Biochemist: The target is an AbrB/MazE/SpoVT family DNA-binding domain-containing protein from Priestia.

Target sequence: MKATGIVRKIDKLGRIVIPKEVIKKLNIEANSTLLEVKIEDEKIILEKYDVPPRVCAVTGEVSHENKIYEGDICLSPKGAYALYSQIVQENWDKIKREKAKNGL

Starting minibinder sequence: NSPEEEALAQARIYETLDRAYDFHKKARQKVLNGELLDAEETVSVARSVAKELAENAKIADLSDDVLLVIRAVNIANRLAVRLALDDKARQ

Structure prediction before any mutation:
Amino acid sequence: MKATGIVRKIDKLGRIVIPKEVIKKLNIEANSTLLEVKIEDEKIILEKYDVPPRVCAVTGEVSHENKIYEGDICLSPKGAYALYSQIVQENWDKIKREKAKNGL
Amino acid sequence: NSPEEEALAQARIYETLDRAYDFHKKARQKVLNGELLDAEETVSVARSVAKELAENAKIADLSDDVLLVIRAVNIANRLAVRLALDDKARQ
């Protein structure tokens, strides 16, 4: 942990300037990087906030078009089709097996 | 409808579901391999399956389980058509 040696006042609107040295070292990009504000005792802690990538569980595709389904399952359109069609196939196979057992 | 007509319609439904199953097995493999679905073929299969299922489902005496498979196959057809048309538009 390094001290910057910089001391700043907070203004009436609660604004403070983050030192350029810190911005550069942490690769913070203006208008892009998100920071989470936390409180710990007498400290204000600013941490980079990363949005998890949407990775398709079936295909490995990464896209903001991927959907997150119940159970935290992320699927691309292609992954969703592949999974759905397999489930349909298994249901049809089950019906056929049951019919064969009954002699039909 | 006569029992003979009902039995024939049921057989046509089972045959149509098998044909749809075979198509989707191949299509699923293509999608997982990164291959494109042929749009004209996919639309043709989806239309043929939907027509045969709709016409014969009016006649056949079908269990609830088979009716659910019919609904699911129609959804699978719509998904495959959407993928095939999206891929064509990007070419």

Structural biologist: All the structures and binding effects we discuss are computed predictions, not measurements.

Biochemist: Could Y21V cost the binder some of its grip on the target?

Structural biologist: No, the predicted grip tightens greatly. In binder helix 1, Y21 touches and hydrogen-bonds to target Q89. Valine gives up that bond but rests against both Q89 and W92, suggesting that a compact nonpolar group fits better beside the tryptophan. This design becomes the reference we build on.

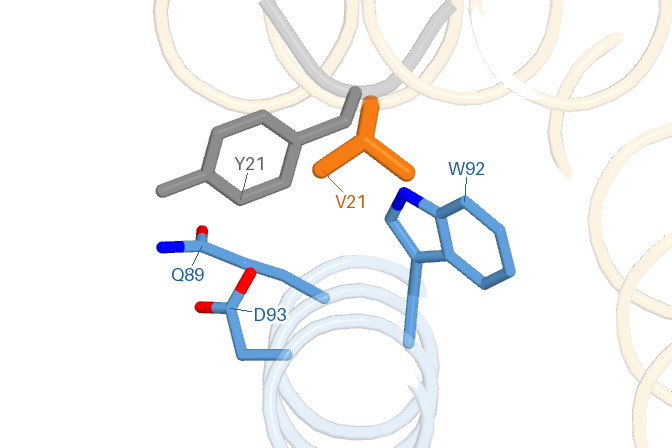
Y21V near target Q89, W92 and D93, with the old side chain gray, the new one orange and target residues blue. The close-ups each come from a single predicted structure, whose polar contacts are dashed; the text counts only contacts that most of the models share.

Biochemist: Is the Y14N, D87L design a weaker or stronger partner?

Structural biologist: Apparently neither, by prediction. In helix 1, N14 keeps tyrosine's contact with target W92 but loses K99. In helix 3, L87 leans on target K78, which aspartate only grazes. The reference stays.

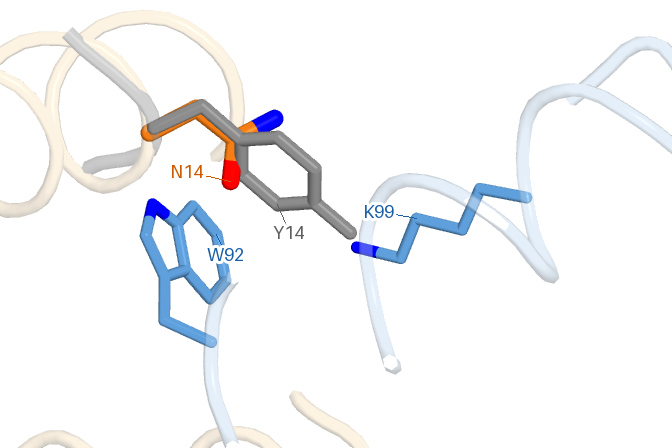
Y14N beside target W92 and K99.

Biochemist: What happens to binding with R28Q and S63L?

Structural biologist: It likely falls sharply, and neither mutation is kept. Binder R28 lies against target A82, S85 and Q86 and hydrogen-bonds to Q89, while S63, in a binder loop, hydrogen-bonds to target K99. Glutamine is shorter and leucine has no hydroxyl, so either could hurt, but no reliable bound arrangement emerges to show how.

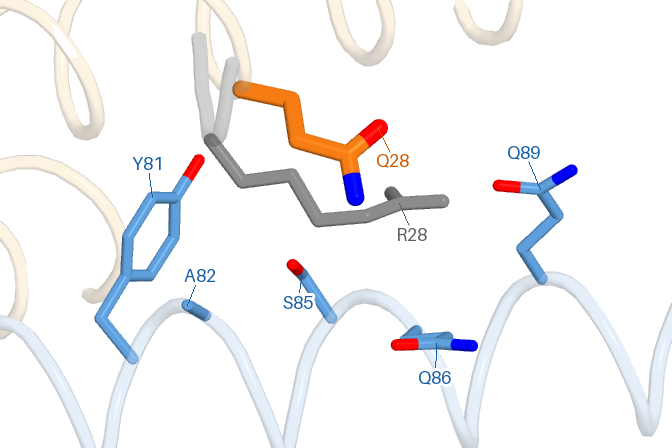
R28Q overlaid on the reference pose, near target A82, S85, Q86 and Q89.

Biochemist: Could L17K with R90N loosen the binder's hold?

Structural biologist: Yes, the modelled hold loosens severely, and the binder's placement becomes uncertain. In the reference, binder L17 sits against target W92, and binder R90 forms a salt bridge with target E65. Adding charge at a nonpolar contact, removing the ion pair, or both could be responsible. We keep neither.

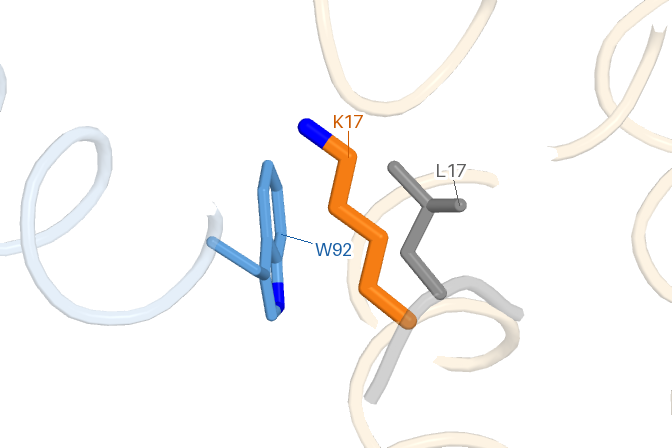
L17K superimposed on the reference pose beside target W92.

Biochemist: Do V69F and A72N make a weaker or stronger partner?

Structural biologist: Neither, the predictions suggest, so the reference stands. In helix 3, V69 touches target W92, whereas phenylalanine also reaches V88, N91 and I95. However, N72 loses alanine's contact with target V88, and binder D65 leaves target I95. The gains and losses may cancel.

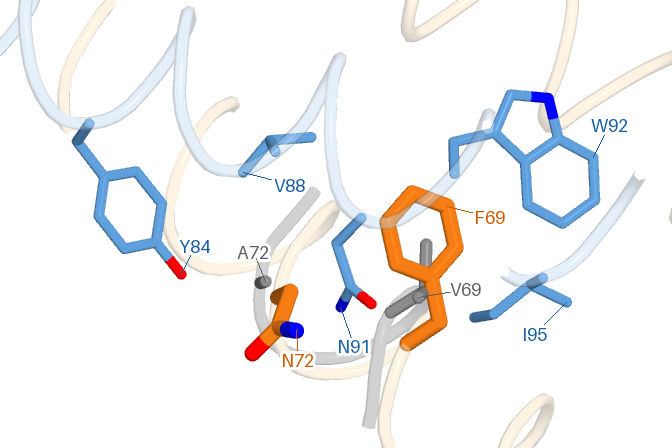
V69F and A72N among target Y84, V88, N91, W92 and I95.

Biochemist: How does binding respond to H24W with A76Y?

Structural biologist: It is expected to drop steeply, so both are set aside. Binder H24 touches and hydrogen-bonds to target Y81, and binder A76 nestles against target Y84. Larger rings may not fit there, but the new complex is too uncertain to confirm crowding or blame either mutation.

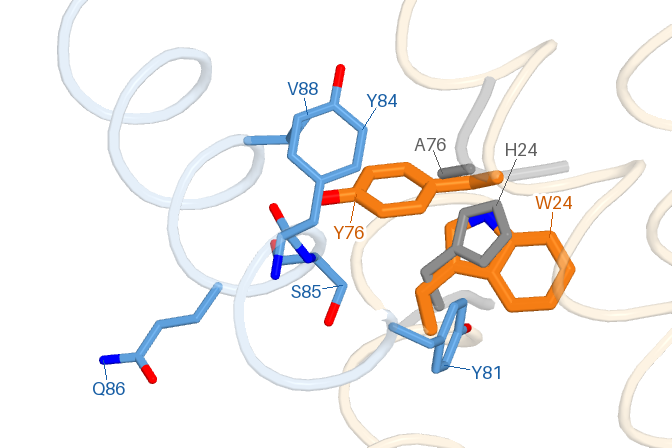
H24W and A76Y with target Y81, Y84, S85, Q86 and V88.

Biochemist: Could K25Q and A72M cost some grip?

Structural biologist: No, the computed grip stays about as before. Q25 settles against target Q89, which lysine hardly reaches. M72 retains alanine's backbone hydrogen bond to target Y84 and contact with V88, adding packing against Y84 and I87. The extra contact brings no evident benefit, and the reference is unchanged.

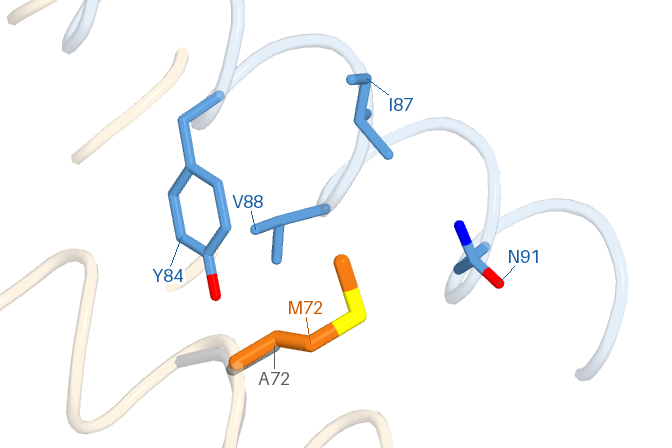
A72M near target Y84, I87, V88 and N91.

Biochemist: Is the V21I, V66L design a weaker or stronger partner?

Structural biologist: Apparently neither in the model, so both valines stay. I21 adds target V88 to valine's contacts with Q89 and W92. In helix 3, V66 only skims target W92, I95 and K99, while leucine rests on W92. Slightly larger nonpolar groups seem to be tolerated.

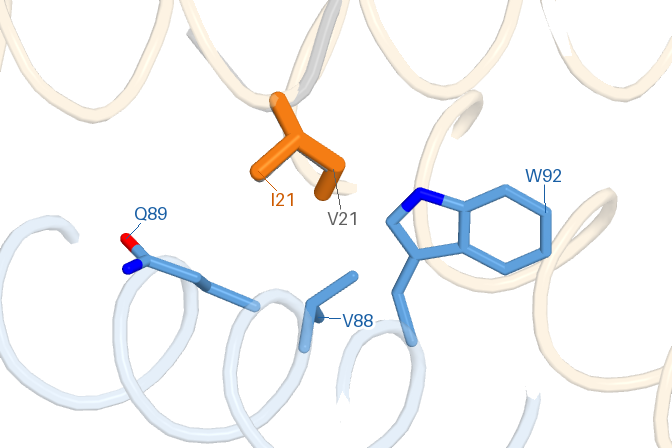
V21I beside target V88, Q89 and W92.

Biochemist: What happens to binding with D18Y?

Structural biologist: It likely goes down. In helix 1, D18 hydrogen-bonds to target W92 and forms a salt bridge with K96. Tyrosine merely lies against both, and binder R28 also loses its hydrogen bond to target Q89. A carboxylate probably suits this spot because it can satisfy both the indole NH and the lysine's charge. D18 stays.

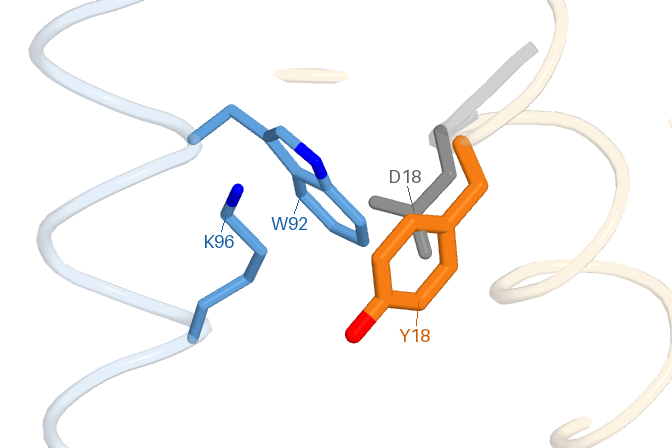
D18Y beside target W92 and K96.

Biochemist: Could Y14M with V21I weaken the grip?

Structural biologist: No, the predicted grip is much the same. M14 still meets target W92 but lacks tyrosine's contact with K99, and I21 touches target Q89 and W92 just as valine does. Neither is carried forward.

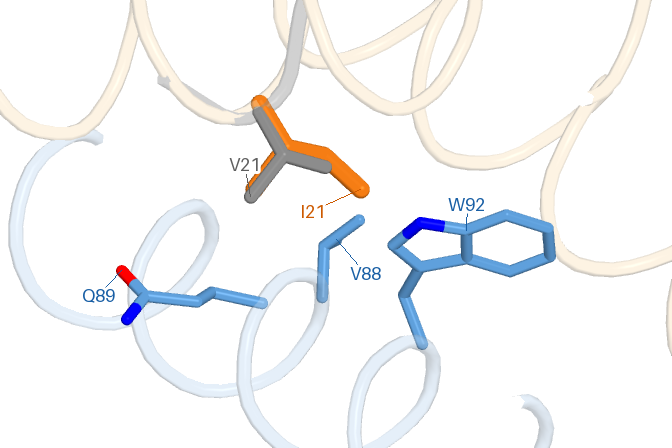
V21I with target V88, Q89 and W92.

Biochemist: Is the I75R, L79M design a weaker or stronger partner?

Structural biologist: Stronger, it appears from the prediction. In helix 3, R75 lies against target Y84 as isoleucine does. L79 also touches target Y84, but methionine extends to A80 and Y81 too. Elsewhere, binder H24 gains target S85, while binder A72 loses its backbone hydrogen bond. Flexible methionine may fill the space by the tyrosines better, though neither mutation is tested alone. Both enter the new reference.

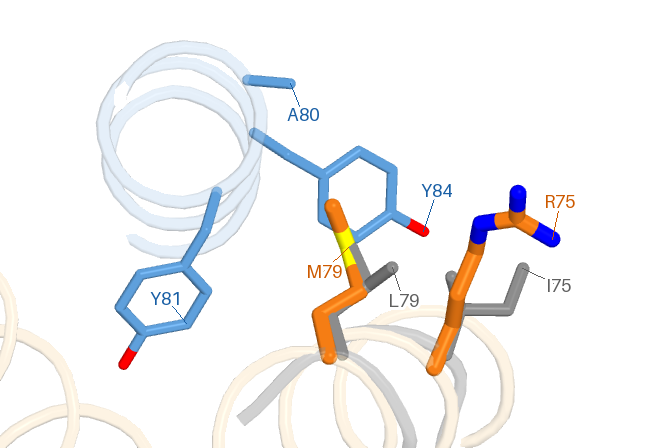
I75R and L79M near target A80, Y81 and Y84.

Biochemist: What does A27Y do to binding?

Structural biologist: It likely stays put. At this helix 1 position, alanine and tyrosine both touch target Y81. There seems to be room for the ring, but it finds no new partner, so we retain alanine.

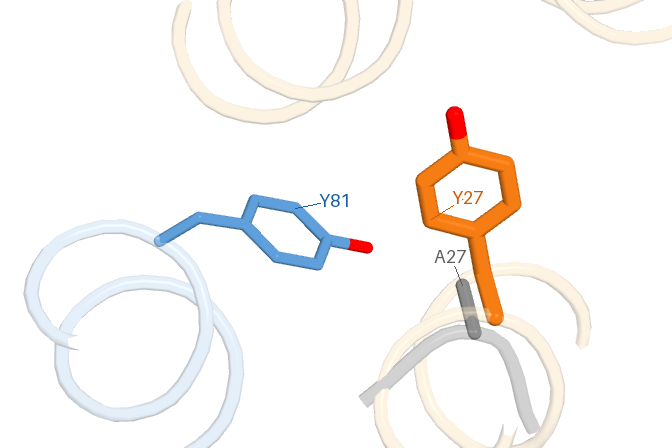
A27Y beside target Y81.

Biochemist: Could Y14D with V21I cost the binder some of its hold?

Structural biologist: Yes, the predicted hold is far looser, with no dependable bound pose, so neither is kept. In the reference, Y14 touches target W92 and K99, and V21 touches target Q89 and W92. Since I21 is tolerated in other pairings, I suspect the charged aspartate beside the tryptophan's nonpolar surface, although this design does not isolate it.

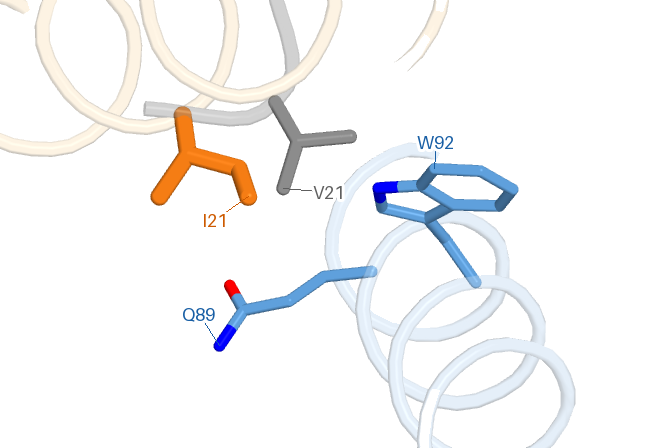
V21I overlaid on the reference pose, with target Q89 and W92.

Biochemist: Do L67K and V69Q give a weaker or stronger partner?

Structural biologist: Apparently neither, as modelled. Binder position 67 makes no consistent target contact with either side chain. Q69 keeps valine's contact with target W92, adds I95 and hydrogen-bonds to the V88 backbone. Binder H24 and A72 lose packing against target S85 and V88, respectively, perhaps offsetting that. The reference holds.

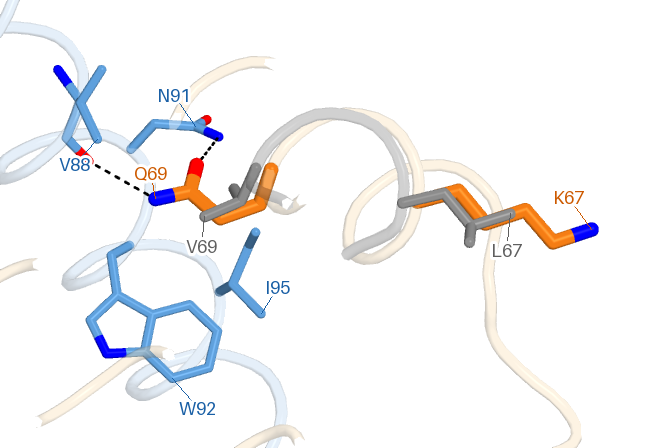
L67K and V69Q with target V88, N91, W92 and I95.

Biochemist: What happens to binding in the Y14L design?

Structural biologist: It is expected to stay level, so Y14 remains. Leucine preserves the contact with target W92 and drops K99. As with asparagine and methionine here, reaching that lysine seems dispensable.

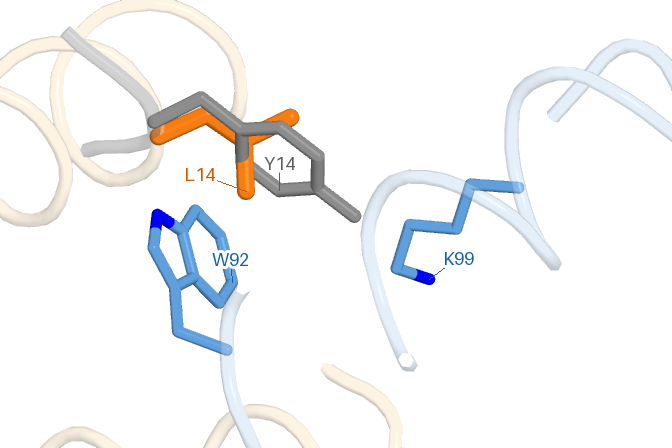
Y14L near target W92 and K99.

Biochemist: Could L83V loosen the grip?

Structural biologist: No, the computed grip is about the same. In helix 3, L83 spans target P77, K78 and Y81, while the shorter valine reaches only K78. Binder D65 gains a salt bridge with target K99, but whether that compensates is unclear. We keep leucine.

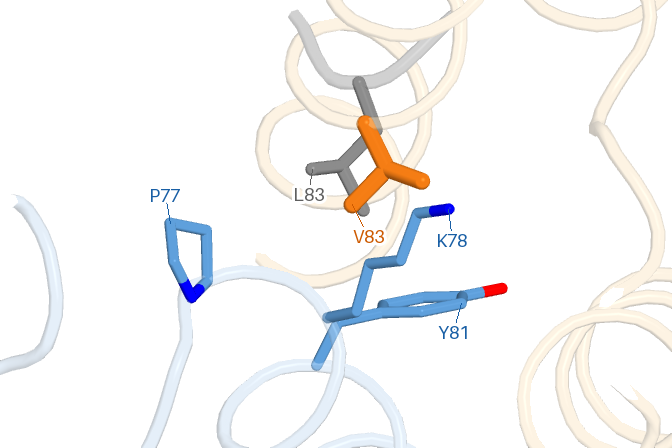
L83V beside target P77, K78 and Y81.

Biochemist: Which design comes out best overall?

Structural biologist: The one carrying Y21V, I75R and L79M, which is predicted to bind far better than the start.

Its sequence: NSPEEEALAQARIYETLDRAVDFHKKARQKVLNGELLDAEETVSVARSVAKELAENAKIADLSDDVLLVIRAVNRANRMAVRLALDDKARQ

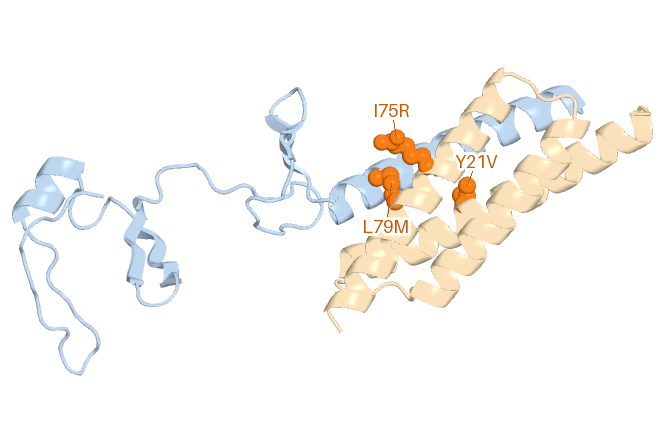
The whole final complex, with the target pale blue, the binder pale orange and the side chains from Y21V, I75R and L79M as orange spheres.

Biochemist: So what does this target want from a binder?

Structural biologist: The predictions favor binder helices 1 and 3 covering the target's helical face around Y81, Y84 and W92. By target W92, they favor nonpolar binder L17, valine or isoleucine at 21, and an uncharged residue at 14, with D18 bonding to target W92 and K96. By the target's tyrosines, they favor the binder's R75 and M79 pair, alongside H24 and small A76. Binder R28 supplies a long polar reach to target S85 and Q89.

Extra bulk at binder positions 27, 66, 69 and 72 brings no clear predicted gain. The predictions argue against replacing D18 with tyrosine. They also caution against aspartate at binder position 14, lysine at 17, large rings at 24 and 76, and shortening R28, although those warnings all rest on paired mutations.